# Designing a minibinder against a Flavobacterium ABM domain protein

This site on an ABM domain-containing protein from Flavobacterium poses a mixed chemical problem. Hydrophobic side chains lie between a glutamate-rich helix and a loop with exposed backbone, so a binder has to cover a greasy surface without stranding the polar groups around it.

Target sequence: MAIVIKFKHSNFTETKYLEAIKKLQDAGQGNPKGRSYHVCYGNNNEVDILDVWESMEDFEAFGEILIPILNSMEVKLGVPDIQNIFGIIKGY

Starting binder, 79 residues: SSGMTKKERYDALVAYLKKGTRFFHRMIRFHRRKIKEAKENGAPEAEIQHHKTALNSYISNYKSNRKDSIEAIRKVAAQ

A model of the two together, with the target as the first chain:
Amino acid sequence: MAIVIKFKHSNFTETKYLEAIKKLQDAGQGNPKGRSYHVCYGNNNEVDILDVWESMEDFEAFGEILIPILNSMEVKLGVPDIQNIFGIIKGY
Amino acid sequence: SSGMTKKERYDALVAYLKKGTRFFHRMIRFHRRKIKEAKENGAPEAEIQHHKTALNSYISNYKSNRKDSIEAIRKVAAQ
């Protein structure tokens, strides 16, 4: 079942976010399996993340690549808010 | 603004601690399962090591998050 995940990590700036994206892209994980949508927004000193995943298992598997990258930047994981998606309406 | 009562702040912190425990335990169990599956399937050692690294990172983050959550709860309780 598709899920929406909202994260707010401690010490995760816009600069660190862009660096993390580059590291993911370099590892071939810029568009990871099962993530249909990704938004980084809010305060550039501590960003917010909104993801749409096709399943919790796809998200769990992505952690293999992502979590070491975040730890290398001294980013402290926040506890996400995770909810089931009942529907998606695309704007285009 | 934060017009929350002491009880409301306390209850919110406890709910966050419970949510965090469920989340980190799930991530830890997932990567333990992947290590077991990878070994059973004869996967390359590098793949097994990637899951072990992720597992250890989630364990470390869980311990830090739990410690901070308990401290925050104790501070509210002492107010």

All structures and outcomes here are computed, not measured. The binder meets the target with helices 1 and 2. Each mutant is built on and compared with the reference, meaning the best design so far.

## Phe30Arg + Tyr58Trp

Phe30Arg + Tyr58Trp is predicted to bind more tightly than the start. On helix 1, Arg30 gives up packing on target Glu57 and Ala61 but forms a salt bridge with Glu60. On helix 2, Trp58 covers target Gly63, Ile67 and Leu77 as tyrosine does, with a larger ring. Either change could be responsible, and both carry forward.

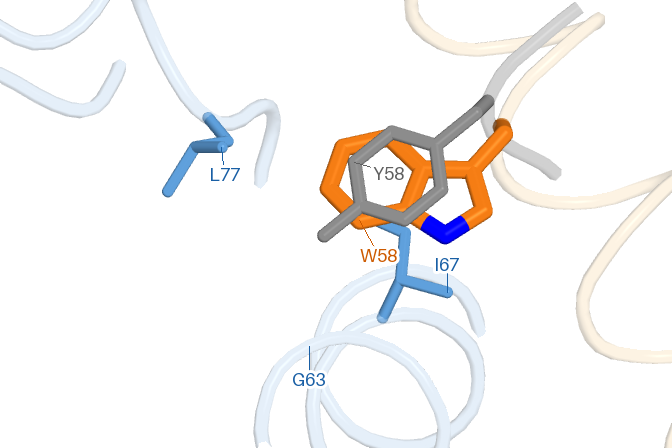
Tyr58Trp, with the old side chain gray, the new one orange, and target Gly63, Ile67 and Leu77 blue. These views use one predicted model apiece and draw its polar contacts as dashes; the description keeps to bonds found in a majority of the models.

## Arg30Phe + His31Leu

Predicted binding is stronger with Arg30Phe + His31Leu, which becomes the reference. The restored Phe30 lies against target Glu60 and Ala61, while Leu31 takes over histidine's packing on target Glu64. The arginine salt bridge therefore looks dispensable, although the two changes cannot be weighed separately.

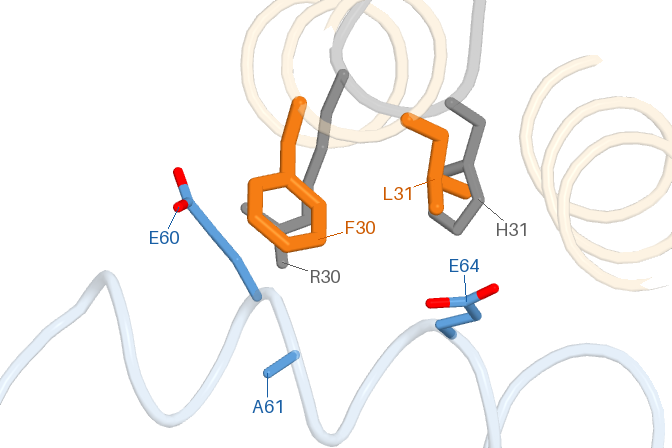
Arg30Phe + His31Leu beside target Glu60, Ala61 and Glu64.

## Phe23Tyr + Phe30Asp

The Phe23Tyr + Phe30Asp mutant is predicted to bind more weakly. Tyr23, on helix 1, still reaches target Phe59, Pro80 and Ile82 but loses Met56 and Leu77. Asp30 replaces ring packing with a negative charge near target Glu60. Repulsion is a plausible cost, as is a hydroxyl in a hydrophobic patch.

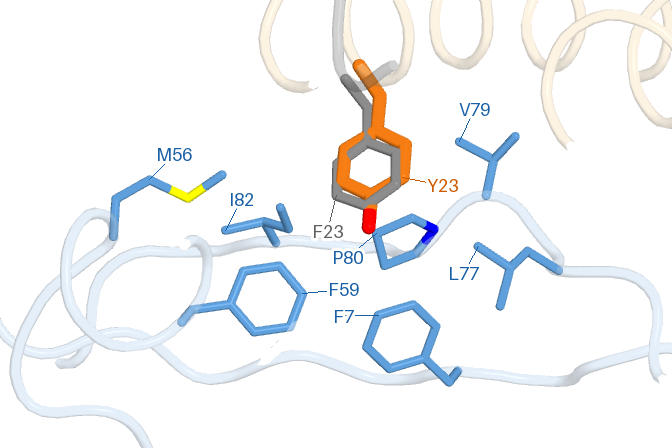
Phe23Tyr among target Met56, Phe59, Leu77, Pro80 and Ile82.

## Phe23Trp + Asn61Gln

Phe23Trp + Asn61Gln is predicted to be tolerated, leaving the reference unchanged. Trp23 keeps target Phe59 and Pro80 and reaches Phe7, but loses Met56, Leu77 and Ile82. On helix 2, Gln61 adds hydrogen bonds to target Asn71 and the Val75 backbone. A loss and a gain may be cancelling.

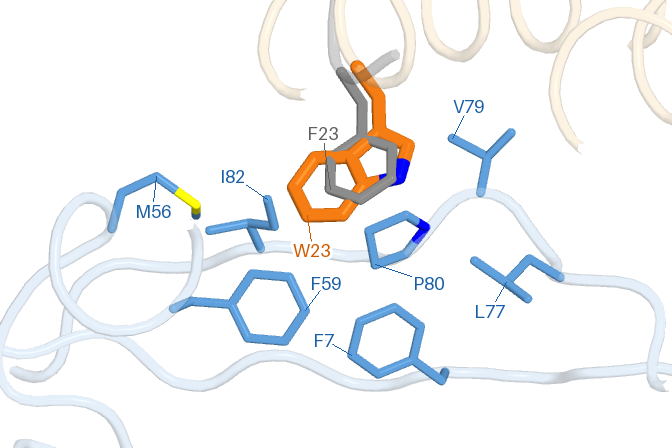
Phe23Trp with target Phe7, Phe59, Pro80 and their neighbours.

## Ala54His + Trp58Ile

Ala54His + Trp58Ile is far inferior by the score. His54, on helix 2, extends alanine's contact with target Glu64 to Gly63 and Ile67. Ile58 keeps target Ile67 but loses tryptophan's packing and backbone hydrogen bond at Gly63, and binder Phe23 loses much of its packing too. A small branched side chain may be a poor substitute for the ring, or histidine may crowd the interface.

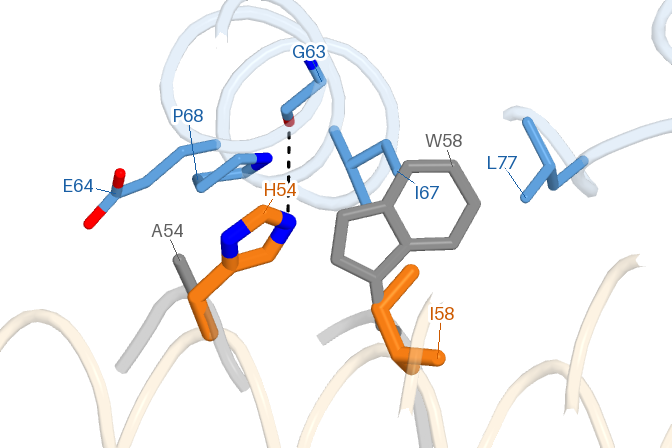
Ala54His + Trp58Ile facing target Gly63, Glu64 and Ile67.

## Phe24Ile + Asn61Arg

Predicted binding is much weaker for Phe24Ile + Asn61Arg. In the reference, Phe24 on helix 1 only grazes target Leu77 and Val79, while Asn61 touches target Ile67 and hydrogen bonds to the Leu77 backbone. The mutant cannot be placed reliably on the target, so there are no new contacts to explain the drop.

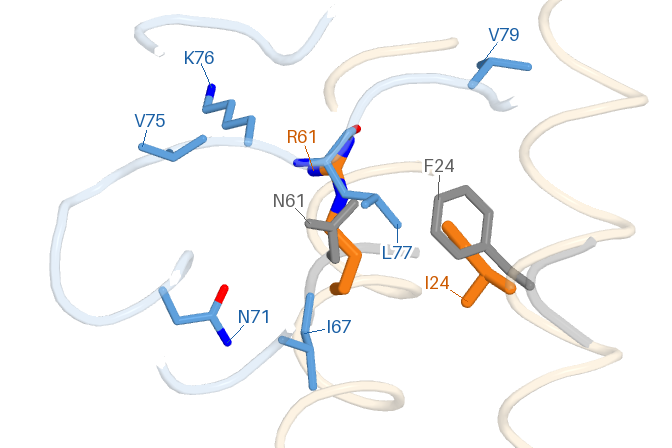
Phe24Ile + Asn61Arg with target Ile67, Asn71, Leu77 and Val79.

## Gly20Asp + Phe23Lys

Gly20Asp + Phe23Lys is predicted to be severely damaging. Gly20, on helix 1, sits at the edge of target Val79, and Phe23 covers the target's hydrophobic patch around Phe59 and Pro80. No dependable model of the mutant complex emerges, so the cost of putting charges against this nonpolar surface remains an inference.

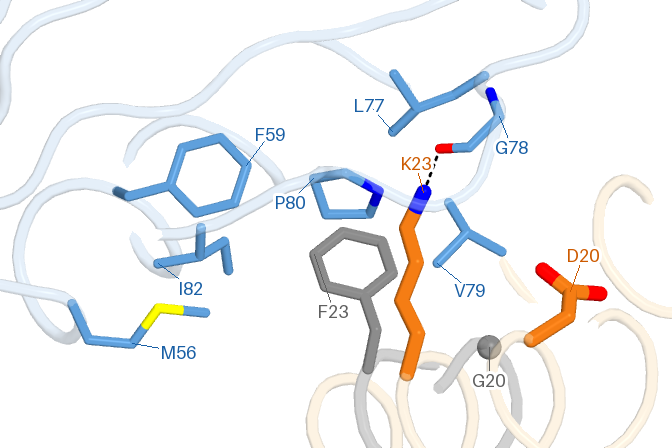
Gly20Asp + Phe23Lys with target Phe59, Val79 and Pro80.

## Phe30Arg + Asn61Tyr

With Phe30Arg + Asn61Tyr, the design is predicted to bind far more weakly. Arg30 leaves target Glu60 and Ala61 to pair with Glu64, and Tyr61 hydrogen bonds to the target backbone at Leu70, Asn71 and Val75 instead of Leu77. Meanwhile, binder Phe23 loses target Leu77 and Ile82. The bulky tyrosine may gain its local contacts by unseating helix 1.

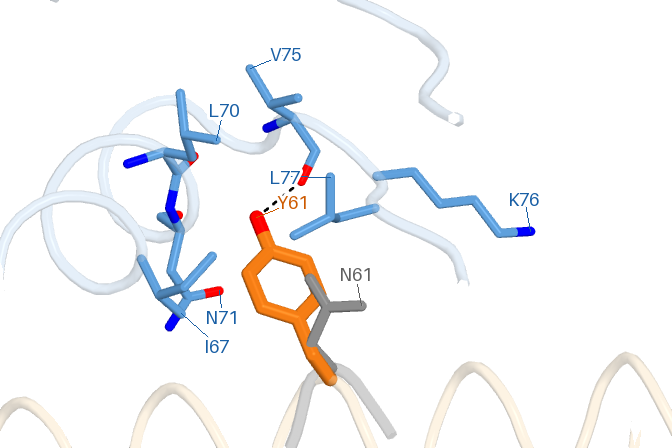
Asn61Tyr beside target Leu70, Asn71, Val75 and Leu77.

## Phe30Tyr + Leu31Asn

Phe30Tyr + Leu31Asn is about level with the reference by the score and is not kept. Tyr30 preserves the packing on target Glu60 and Ala61, whereas Asn31 retains little of leucine's contact with target Glu64. Close packing from binder position 31 appears optional.

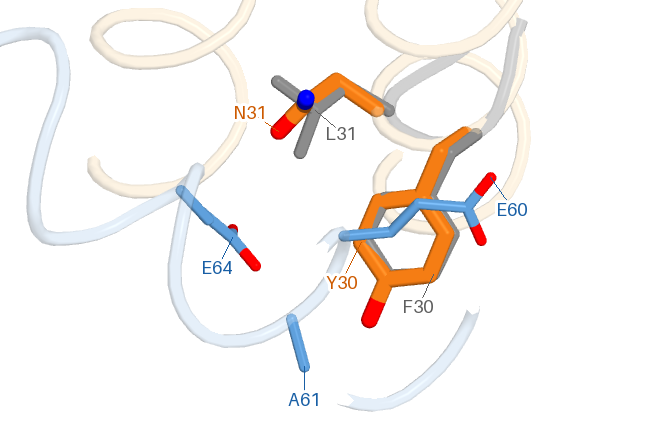
Phe30Tyr + Leu31Asn facing target Glu60, Ala61 and Glu64.

## Phe23Met + Ser57Glu

For Phe23Met + Ser57Glu, predicted binding is much weaker. Of the target patch under phenylalanine, Met23 holds only Pro80. On helix 2, binder Glu57 touches target Ile67 and Pro68 but lacks serine's hydrogen bond to Asn71. Both losses could matter, as could another negative charge near an acidic helix.

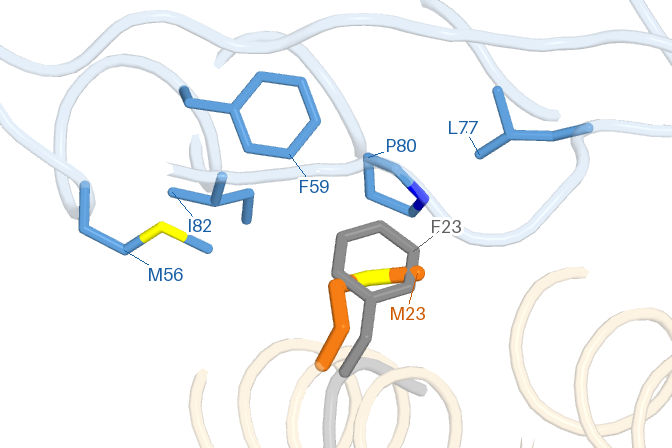
Phe23Met among target Met56, Phe59, Leu77, Pro80 and Ile82.

## Phe24Val + Arg26Ile

The pair Phe24Val + Arg26Ile is far inferior by the score. The reference's Arg26, on helix 1, rests on target Met56 and forms salt bridges with Glu57 and Glu60, which isoleucine cannot make. Phe24 hardly meets the target but might support the binder's own fold. The mutant's placement is too uncertain to settle the cause.

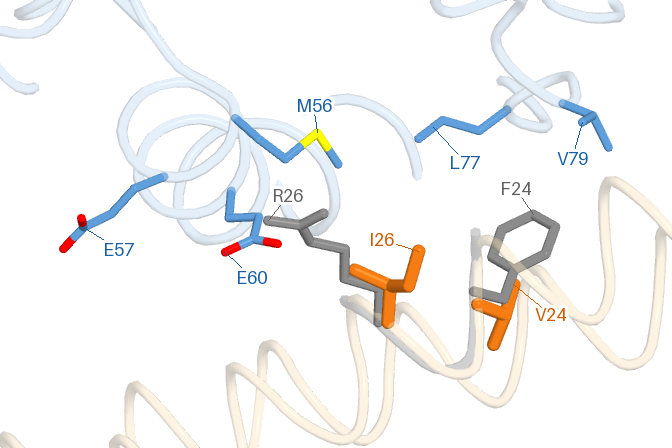
Phe24Val + Arg26Ile with target Met56, Glu57, Glu60, Leu77 and Val79.

## Leu31Ala + Asn61Gln

Leu31Ala + Asn61Gln is predicted to be advantageous and becomes the reference. Ala31 largely withdraws from target Glu64. Gln61 keeps the hydrogen bond to the target's Leu77 backbone and adds others to Asn71 and the Val75 backbone. Its extra methylene plausibly improves the amide's reach, but glutamine brings no net gain alongside Trp23, so the accompanying change seems to matter.

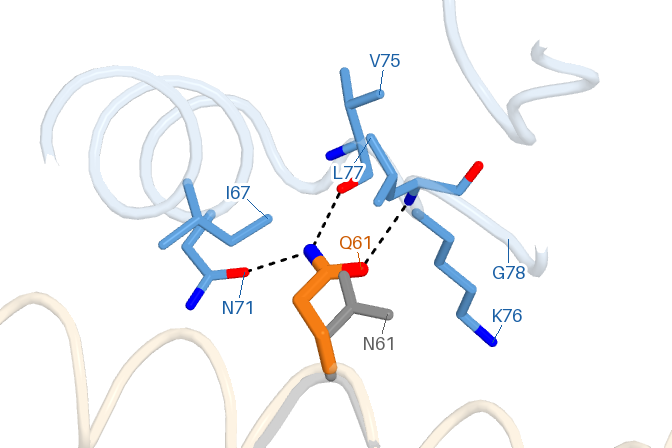
Asn61Gln beside target Ile67, Asn71, Val75 and Leu77.

## Phe23Asn + Gln61Glu

Phe23Asn + Gln61Glu is predicted to bind much more weakly. Asn23 trades the ring's hydrophobic packing for a hydrogen bond to the target's Pro80 backbone. Glu61 loses the bonds to target Asn71 and Val75, consistent with a carboxylate being unable to donate hydrogen bonds as an amide does.

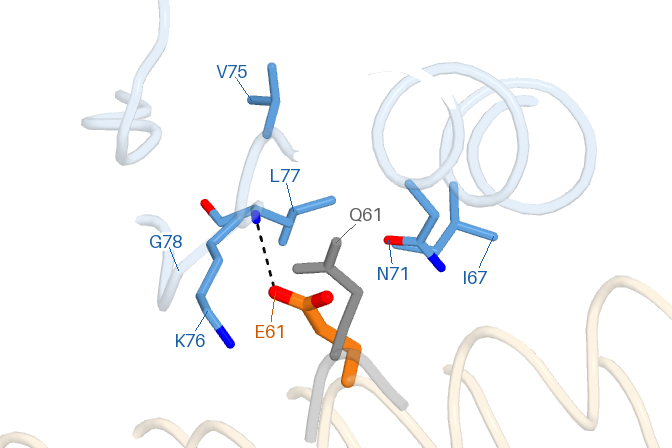
Gln61Glu with target Asn71, Val75 and Leu77.

## Phe30Arg + Asn65Leu

Predicted binding is essentially unchanged by Phe30Arg + Asn65Leu, so the reference stays. Arg30 loses target Ala61 and forms a salt bridge with Glu64. On helix 2, Leu65 turns a glancing contact with target Val79 into packing. Reduced packing by binder Arg26 and Met27 may offset these additions.

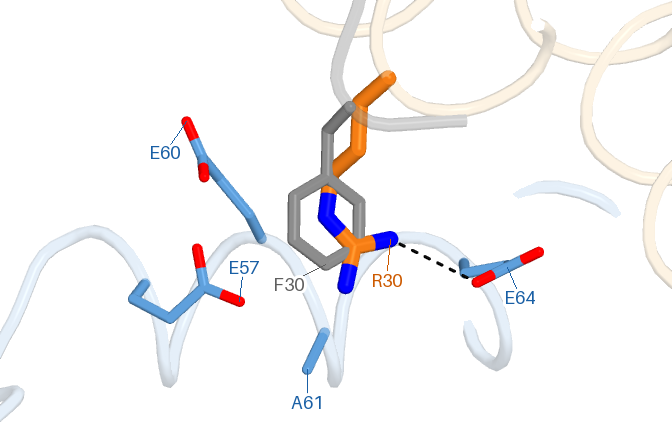
Phe30Arg facing target Glu57, Glu60, Ala61 and Glu64.

## Arg26Met + His50Lys

Arg26Met + His50Lys is predicted to be tolerated, without a gain to carry forward. Met26 keeps target Met56 but gives up Glu60 and its salt bridge. On helix 2, His50 only brushes target Glu64 and Ile65, and Lys50 finds no lasting partner. A charge at binder position 26 thus seems unnecessary.

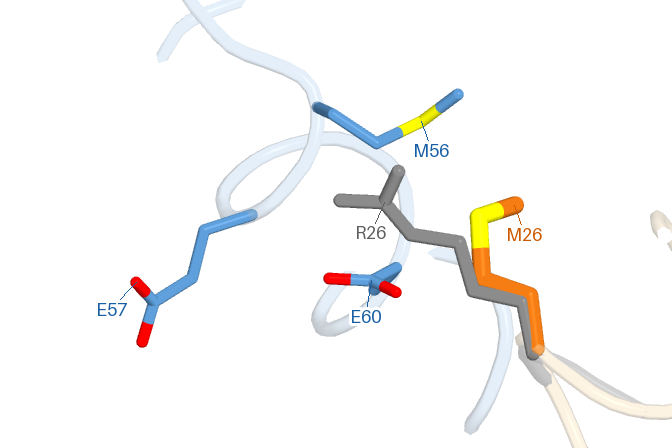
Arg26Met beside target Met56, Glu57 and Glu60.

## Phe30His + Ala31Asn

Phe30His + Ala31Asn roughly ties with the reference by the score and does not replace it. His30 loses target Ala61 but stays against Glu60 and Glu64, hydrogen bonding to the latter. Asn31, like alanine, scarcely reaches target Glu64. This edge of the interface appears to accept a polar ring.

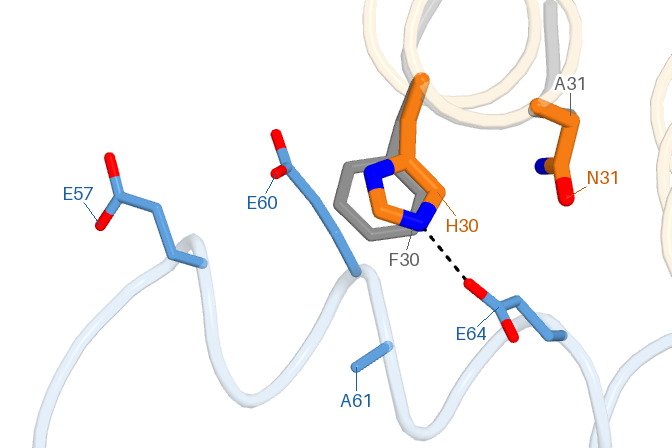
Phe30His + Ala31Asn with target Glu60, Ala61 and Glu64.

## The final design: His31Ala + Tyr58Trp + Asn61Gln

The best design is the Leu31Ala + Asn61Gln mutant. It differs from the start by His31Ala + Tyr58Trp + Asn61Gln and is predicted to bind far more tightly.

Final sequence: SSGMTKKERYDALVAYLKKGTRFFHRMIRFARRKIKEAKENGAPEAEIQHHKTALNSWISQYKSNRKDSIEAIRKVAAQ

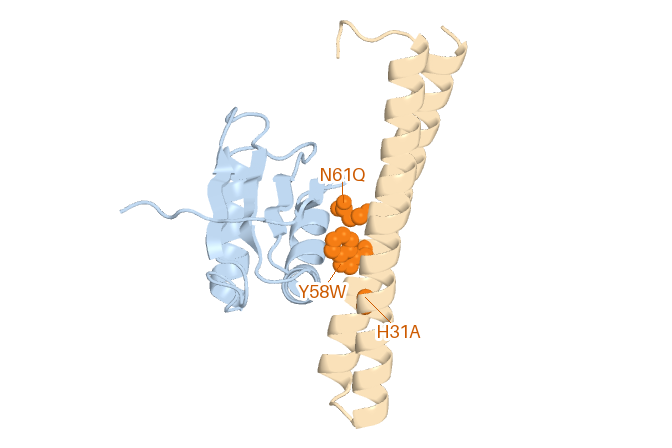
The final complex, with the target pale blue, the binder pale orange, and side chains that differ from the start as orange spheres.

## What this target wants

Because the changes come in pairs, single-position preferences are inferences. The predictions favor an aromatic centre, with binder Phe23 on target Phe59, Leu77, Pro80 and Ile82, and binder Trp58 over target Gly63, Ile67 and Leu77. Beside it they favor neutral hydrogen bonding from binder Ser57 to target Asn71, and from binder Gln61 to target Asn71 and the loop backbone.

The side facing the glutamates looks more forgiving. Binder position 30 accepts phenylalanine, tyrosine, histidine or arginine, position 31 can be small, and position 26 takes a long arginine or methionine.

The predictions argue against nonaromatic residues at binder positions 23 and 58, acids at 20, 30, 57 and 61, and arginine or tyrosine at 61. They also favor keeping binder Phe24 and Ala54, since every mutant that replaces either is predicted to bind much more weakly.